# Reshaping a nanobody against a DUF1934 protein

The target was a DUF1934 domain-containing protein from Bacillota.

Target sequence: MTEERKKVWLSISGTVKNQEEKDTLEFLTEGALYKEANQSCVTYEESEVSGMEGTITTVCVNAQKVSVIRLGTTNSIMEFERGKRNLTWYSTPYGDVTMGILTKDVFVNYNDEKEPTKVSIDYNIEIEGVTNSQNVLNIKITQ

Starting nanobody, numbered sequentially along the chain: QVQLQESGGGLVQPGGSLRLSCAASGTIVSRNIMGWYRQAPGKERELVASINEFGIKYYAESVEGRFTISRDNVKNTLYLQMNSLKPEDTAMYYCRDEFSGSWGQGTQVTVSS

Co-folded model of the target and the binder:
Amino acid sequence: MTEERKKVWLSISGTVKNQEEKDTLEFLTEGALYKEANQSCVTYEESEVSGMEGTITTVCVNAQKVSVIRLGTTNSIMEFERGKRNLTWYSTPYGDVTMGILTKDVFVNYNDEKEPTKVSIDYNIEIEGVTNSQNVLNIKITQ
Amino acid sequence: QVQLQESGGGLVQPGGSLRLSCAASGTIVSRNIMGWYRQAPGKERELVASINEFGIKYYAESVEGRFTISRDNVKNTLYLQMNSLKPEDTAMYYCRDEFSGSWGQGTQVTVSS
Repeated sequence: MTEERKKVWLSISGTVKNQEEKDTLEFLTEGALYKEANQSCVTYEESEVSGMEGTITTVCVNAQKVSVIRLGTTNSIMEFERGKRNLTWYSTPYGDVTMGILTKDVFVNYNDEKEPTKVSIDYNIEIEGVTNSQNVLNIKITQ
Repeated sequence: QVQLQESGGGLVQPGGSLRLSCAASGTIVSRNIMGWYRQAPGKERELVASINEFGIKYYAESVEGRFTISRDNVKNTLYLQMNSLKPEDTAMYYCRDEFSGSWGQGTQVTVSS
């Protein structure tokens, strides 16, 4: 069952490092926090500030597991659990790309009402078992 | 709004090199799927190369090994290095922001023998 959505502020920081580049993007956006089944989710619209205008991003957490779902002109589902390696698809207008995701670490902080207040994910993107990029995602959720 | 401006095209002899640039605003090149397309007269626009937010690159078979896509995240600019150019590479070249679907105005590349 879906509960009523709460207005929240999201402070989002994403770092991508590969052989050619290192880049960090930080931004503040408004989002909605809600519970669905056995997990808590925050959802927000991407904008030109994040470089993904037209995409809706949903981050769902359960204990120390995190899912990041993007829906729009590009679609992806990424799942994160410490030490776990997953395969995922990454949809583009000219085809799906299969990527490996190695979750090096994930932390979710919760308040007294068991709502997420911070999500931190350290992960690698892999192509055919070889690390293509190192990534850090941090989300601070404020009511 | 997304604005894309290509430059660097021109006339070149077969075997020559050119570097195309696409200056972007209203989007972040490093956080997007960016592509280079080309269109020769009387033909459909075709994807030449792309790069996604993780740095994963794609090249059309016809340009593999000759063309290199790259970007400068400080300047928010996408590049296409074109080496060993052939007459069949003659086309108008466009950059594209795949998330918004926005196109640049294009820059002409002409390879004449």

Every structure and binding outcome here was computed, and none was measured.

## The three CDR loops

Our first candidate was E98->S, in the nanobody's CDR3, and predicted binding went down. The change removed a negative charge, but neither version could be placed reliably on the target, so no contact explained the drop.

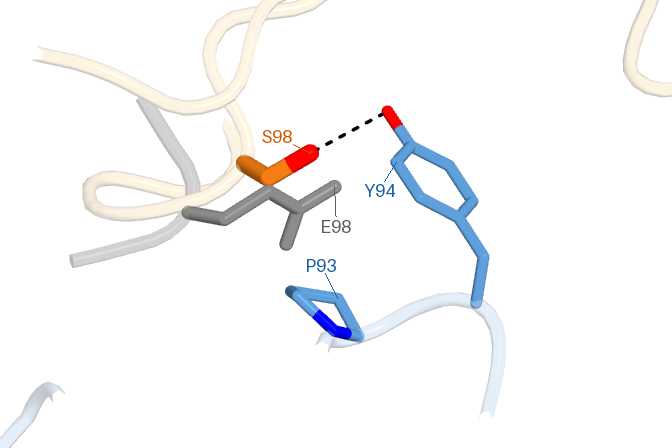
E98->S near target P93 and Y94, with the old side chain gray, the new one orange and target residues blue. The close-ups each come from a single predicted structure, whose polar contacts are dashed; the text counts only contacts that most of the models share.

The E53->L change, in CDR2, compromised predicted affinity. An acid became a hydrophobic side chain, and the binding geometry stayed uncertain.

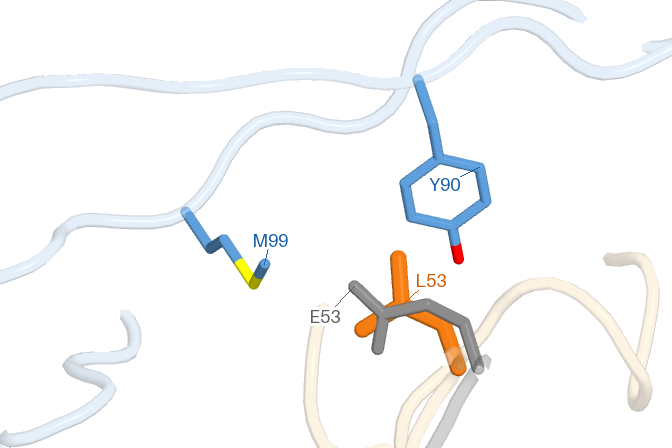
E53->L near target Y90 and M99, with the old binder laid onto the new pose.

Relative to the current lead, still the starting design, R31->K in CDR1 made a poorer predicted binder. Lysine kept the positive charge with fewer hydrogen-bond donors, though we had no dependable structure to say whether that mattered.

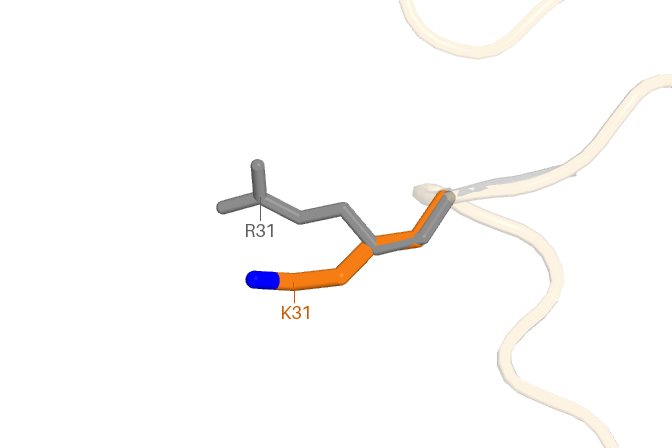
R31->K, with the old binder laid onto the new pose and no target residue close enough to draw.

With G26->D, at the start of CDR1, modelled binding fell. Flexible glycine gave way to an acid, and the nanobody again found no convincing position.

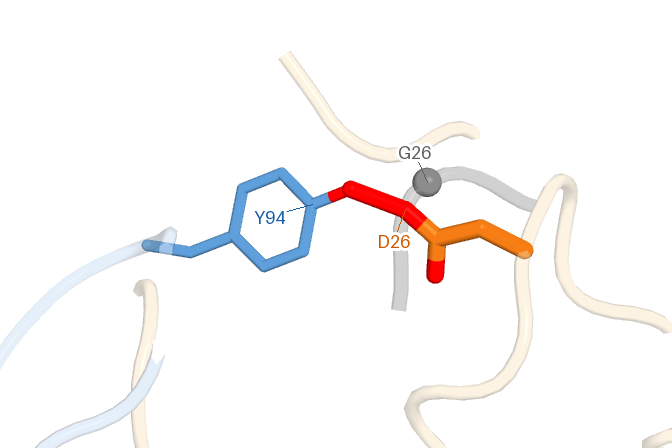
G26->D near target Y94, with the old binder laid onto the new pose.

The S30->A change, in the same loop, weakened predicted affinity. It removed only a hydroxyl, and with the placement unresolved, the cause was unclear. The starting design remained the current lead.

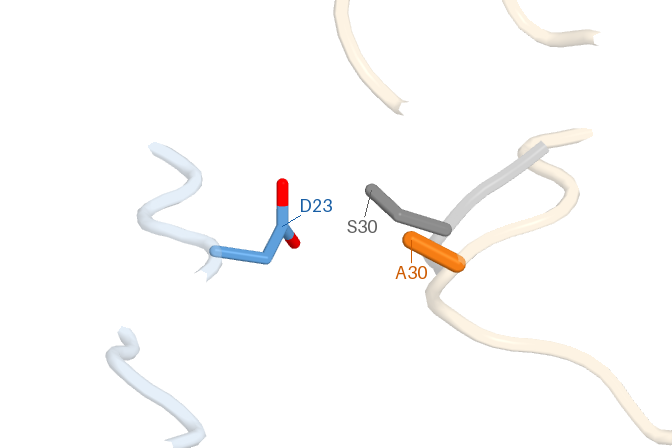
S30->A beside target D23.

Relative to that lead, S50->T + Y58->L + F99->N made a far better predicted binder, and a well-defined complex appeared. In CDR2, T50 hydrogen-bonded to target Y90, while L58 rested against target T92 and V97. In CDR3, N99 hydrogen-bonded to target T74.

Two bulky aromatics had become smaller residues, which may have let the loops settle against the target's strands. But the changes arrived together, so none could take the credit alone. All three were carried forward.

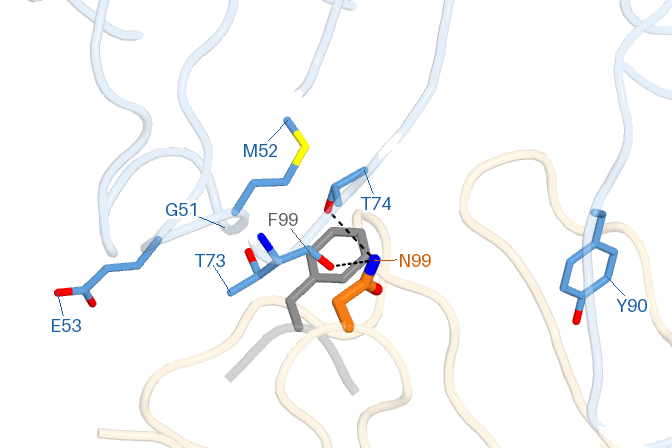
F99->N among target G51, M52, E53, T73, T74 and Y90.

## Around target Y90 and D23

With I56->V, in CDR2, predicted binding went up. Isoleucine had touched target Y90, M99, I127 and N132, and valine, one carbon smaller, kept all but M99. Over in CDR1, I28 gained contact with target V49, and N32 moved its hydrogen bond from the backbone of target G51 to that of M52. Perhaps the smaller side chain let the whole nanobody sit more comfortably. This became the current lead.

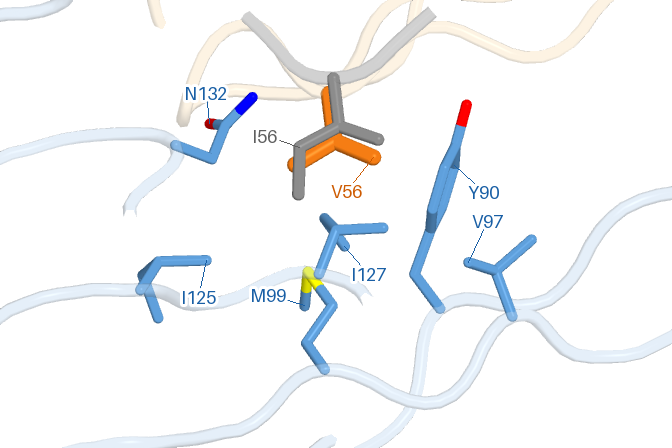
I56->V among target Y90, V97, M99, I125, I127 and N132.

The S30->L change, in CDR1, reduced computed affinity. Serine had hydrogen-bonded to target D23, whereas leucine found no lasting partner. Binder R31, N32 and N73 also lost hydrogen bonds, to the target's D23 backbone, M52 backbone and E21 respectively. The cost may have come from that wider loosening.

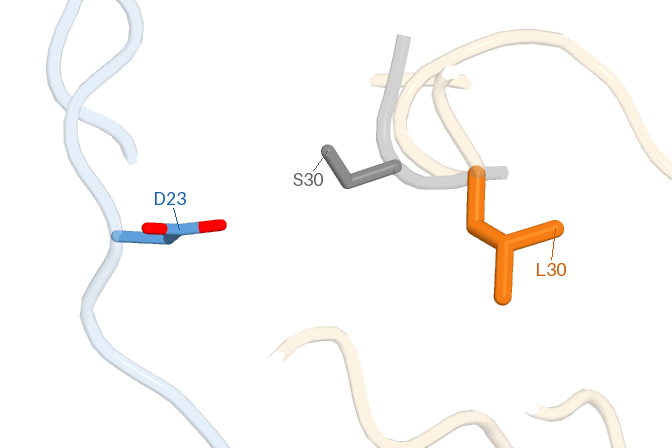
S30->L beside target D23.

Compared with the current lead, T50->H in CDR2 gave a roughly equivalent predicted binder. The hydrogen bond to target Y90 disappeared, but histidine leaned on target T92, and the binder's framework Y37 met target P93. The gains plausibly offset the loss, and T50 stayed.

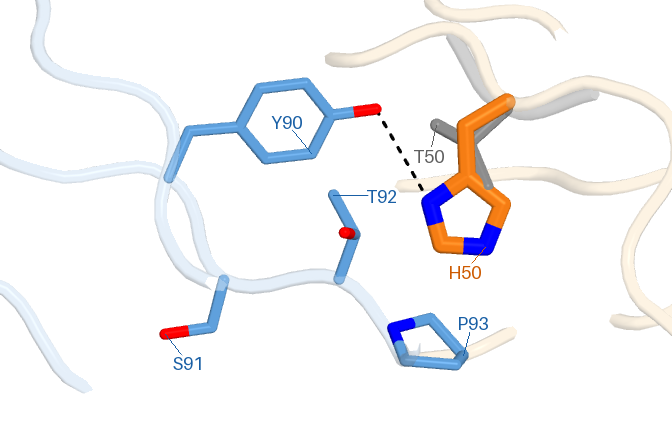
T50->H near target Y90, S91, T92 and P93.

With G26->S + I51->F + F54->T, spanning CDR1 and CDR2, predicted binding fell sharply, and the complex was no longer well defined. Binder G26 and I51 had only grazed target E48 and Y90, respectively. Binder F54, however, had nestled among target M78, M99, Y123, I125 and N135, with a backbone hydrogen bond to target N18.

Threonine could hardly fill that largely hydrophobic pocket as a phenyl ring did, making it the natural suspect. Still, added bulk at position 51 or lost flexibility at 26 could have contributed.

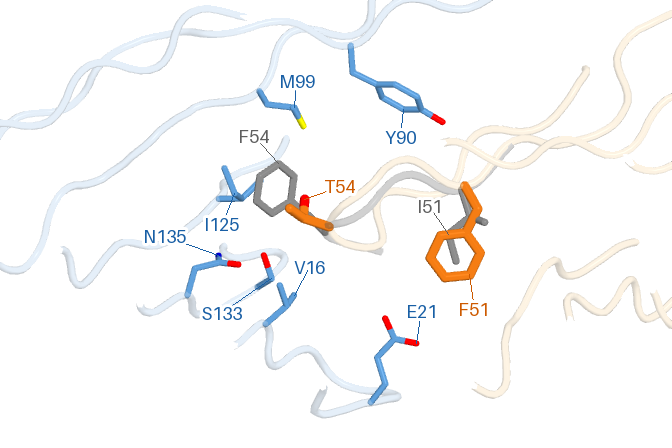
F54->T + I51->F laid onto the earlier pose, near target V16, Y90, M99, I125 and N135.

The G26->A + R31->P + N52->F candidate, in the same two loops, severely compromised predicted affinity and could not be placed reliably. Binder R31 had formed a salt bridge with target D23, hydrogen-bonded to the backbone of target G14 and D23, and lain against target L25. Proline offered neither the charge nor the donors, and it constrains a loop. Binder N52 had rested on target Y90, where phenylalanine may have been too large, while G26 had only brushed target E48. We could not separate these effects.

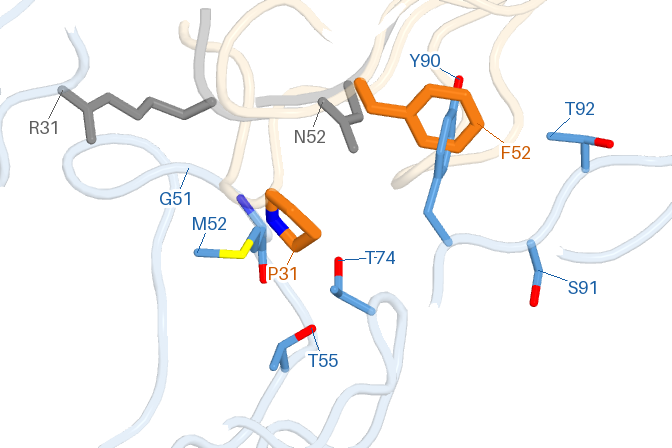
R31->P + N52->F laid onto the earlier pose, near target G51, M52, T74, Y90 and T92.

## Around target E21 and V49

Against the current lead, G55->S in CDR2 made an about equally good predicted binder. Glycine had skimmed target N18, E21 and N132, and serine hydrogen-bonded to the first two. Binder F54 added a backbone hydrogen bond to target S133.

Meanwhile, binder R31 gave up its bonds to target G14 and D23, salt bridge included, for a hydrogen bond to the target's S50 backbone, close to the like charge of target R70. These trades seemed to cancel, and serine was not kept.

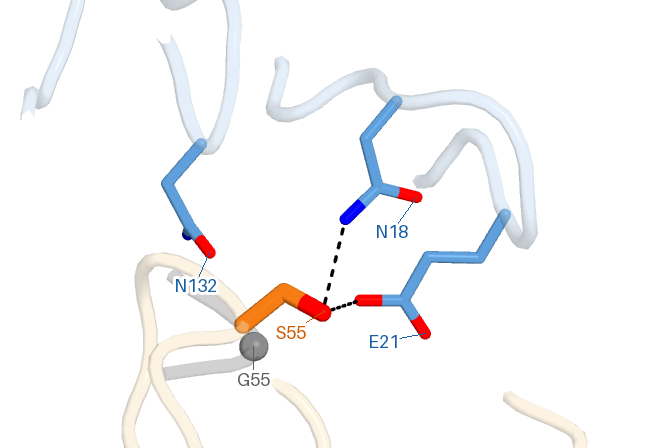
G55->S near target N18, E21 and N132.

With I28->N, in CDR1, modelled binding dropped steeply. Isoleucine had sat against target V49 and S50, while asparagine scarcely reached V49. Binder N32 and N73 also lost their hydrogen bonds to the target's M52 backbone and E21. Because this was a single change to a polar residue of similar size, it suggested that a hydrophobic side chain here anchored the loop.

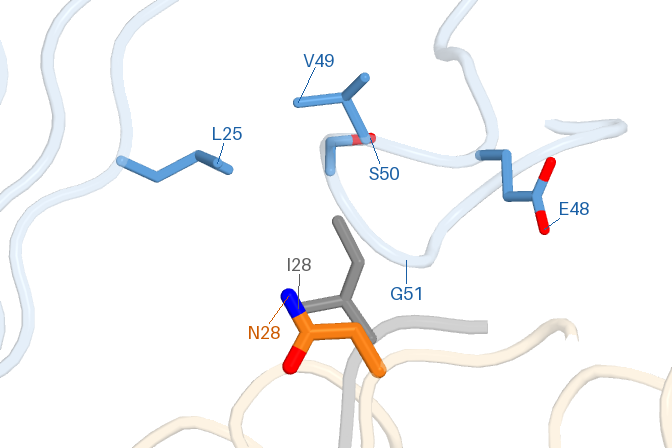
I28->N among target L25, E48, V49, S50 and G51.

The G55->L change, in CDR2, boosted predicted affinity. Where glycine had made only glancing contact, leucine lay against target V16, K17 and E21 and made a backbone hydrogen bond to target N132. Even charged residues have carbon stretches that leucine can cover.

Binder R31 again moved toward target S50 and R70, this time gaining a salt bridge with target E46. Its hydrogen bonds to the target's G14 and D23 backbone were lost, as was binder S30's bond to D23. Since serine had brought a similar move without benefit, the added nonpolar contact and new salt bridge were the likelier reasons for the gain. This became the current lead.

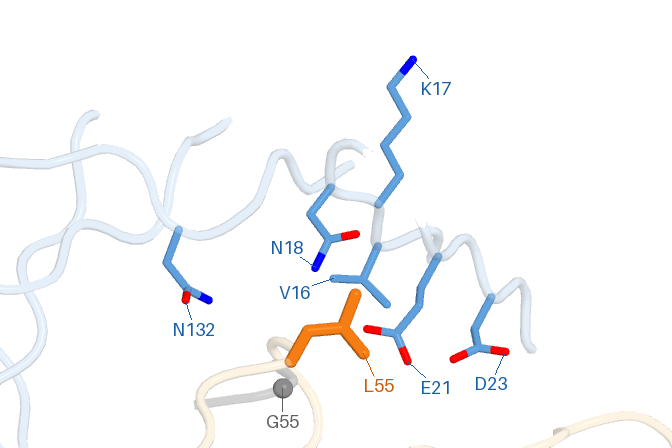
G55->L among target V16, K17, N18, E21, D23 and N132.

## Around target M52

Relative to the current lead, E53->M in CDR2 made a comparable predicted binder. A salt bridge with target R70 gave way to nonpolar contact with target M52, and binder L58 picked up target Y90. One kind of contact apparently substituted for the other, although leucine here had fared worse in the starting design. E53 stayed.

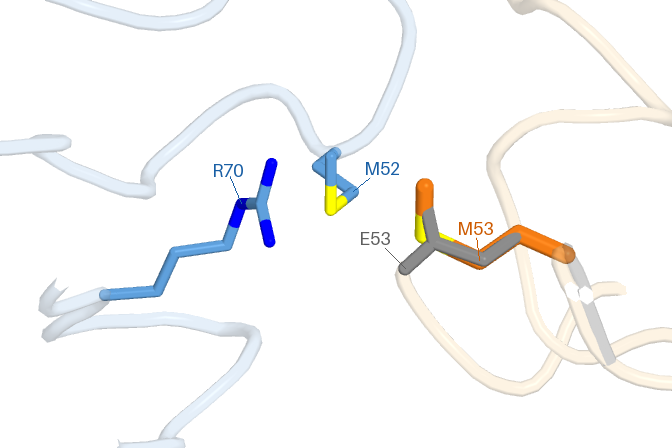
E53->M near target M52 and R70.

With S30->L + N32->K + N52->K, across CDR1 and CDR2, predicted binding went far down. L30 touched target D23 more than serine had, and K52 kept contact with target Y90. But K32 lost asparagine's hydrogen bond to the target's M52 backbone and merely brushed G51.

The nanobody shifted, bringing its T50 against target P93 and its L58 and A60 to target Y94, while its I28 left target L25, V49 and S50. Two long, charged lysines may have pushed that anchor away, though no single change could be blamed.

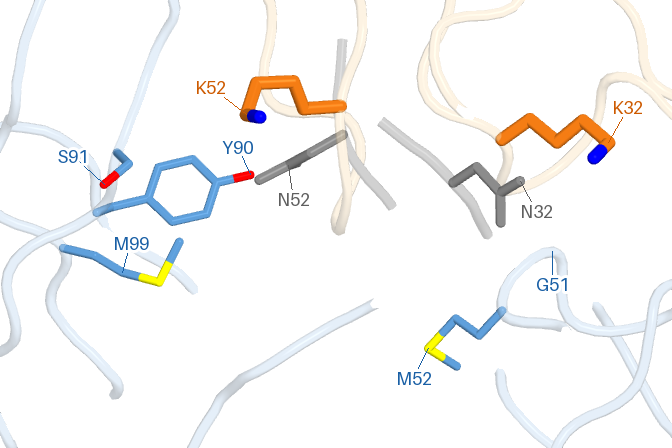
N52->K + N32->K near target G51, M52, Y90, S91 and M99.

## The whole interface

The best design carried S50->T + G55->L + I56->V + Y58->L + F99->N. It was predicted to bind far better than the start, through a confidently modelled interface.

Its sequence: QVQLQESGGGLVQPGGSLRLSCAASGTIVSRNIMGWYRQAPGKERELVATINEFLVKLYAESVEGRFTISRDNVKNTLYLQMNSLKPEDTAMYYCRDENSGSWGQGTQVTVSS

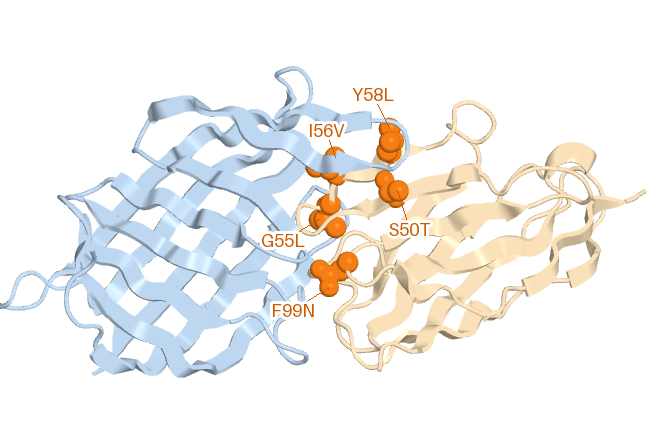
The final complex, with the target pale blue, the binder pale orange and the changed side chains as orange spheres.

So what did this target want? The predictions favored a hydrophobic run in CDR2: aromatic F54 among target M78, M99, Y123 and I125, leucine at 55 against target V16, and compact valine at 56 against target Y90 and I127. Binder I33, T50 and N52 also gathered around Y90, with L58 on target T92. In CDR1, they favored hydrophobic I28 by target V49, long, positive R31 reaching target E46, and small, polar N32 bonding to the target's M52 backbone.

Polar contacts completed the modelled site, with binder E53, K57 and R71 pairing with target R70, E21 and D23, and binder N99 bonding to target T74. Positions 50 and 53 each tolerated an alternative. The predictions argued against making position 28 polar or putting leucine at 30, and against combinations that shrank F54, put proline at 31, or crowded positions 32 and 52 with large side chains.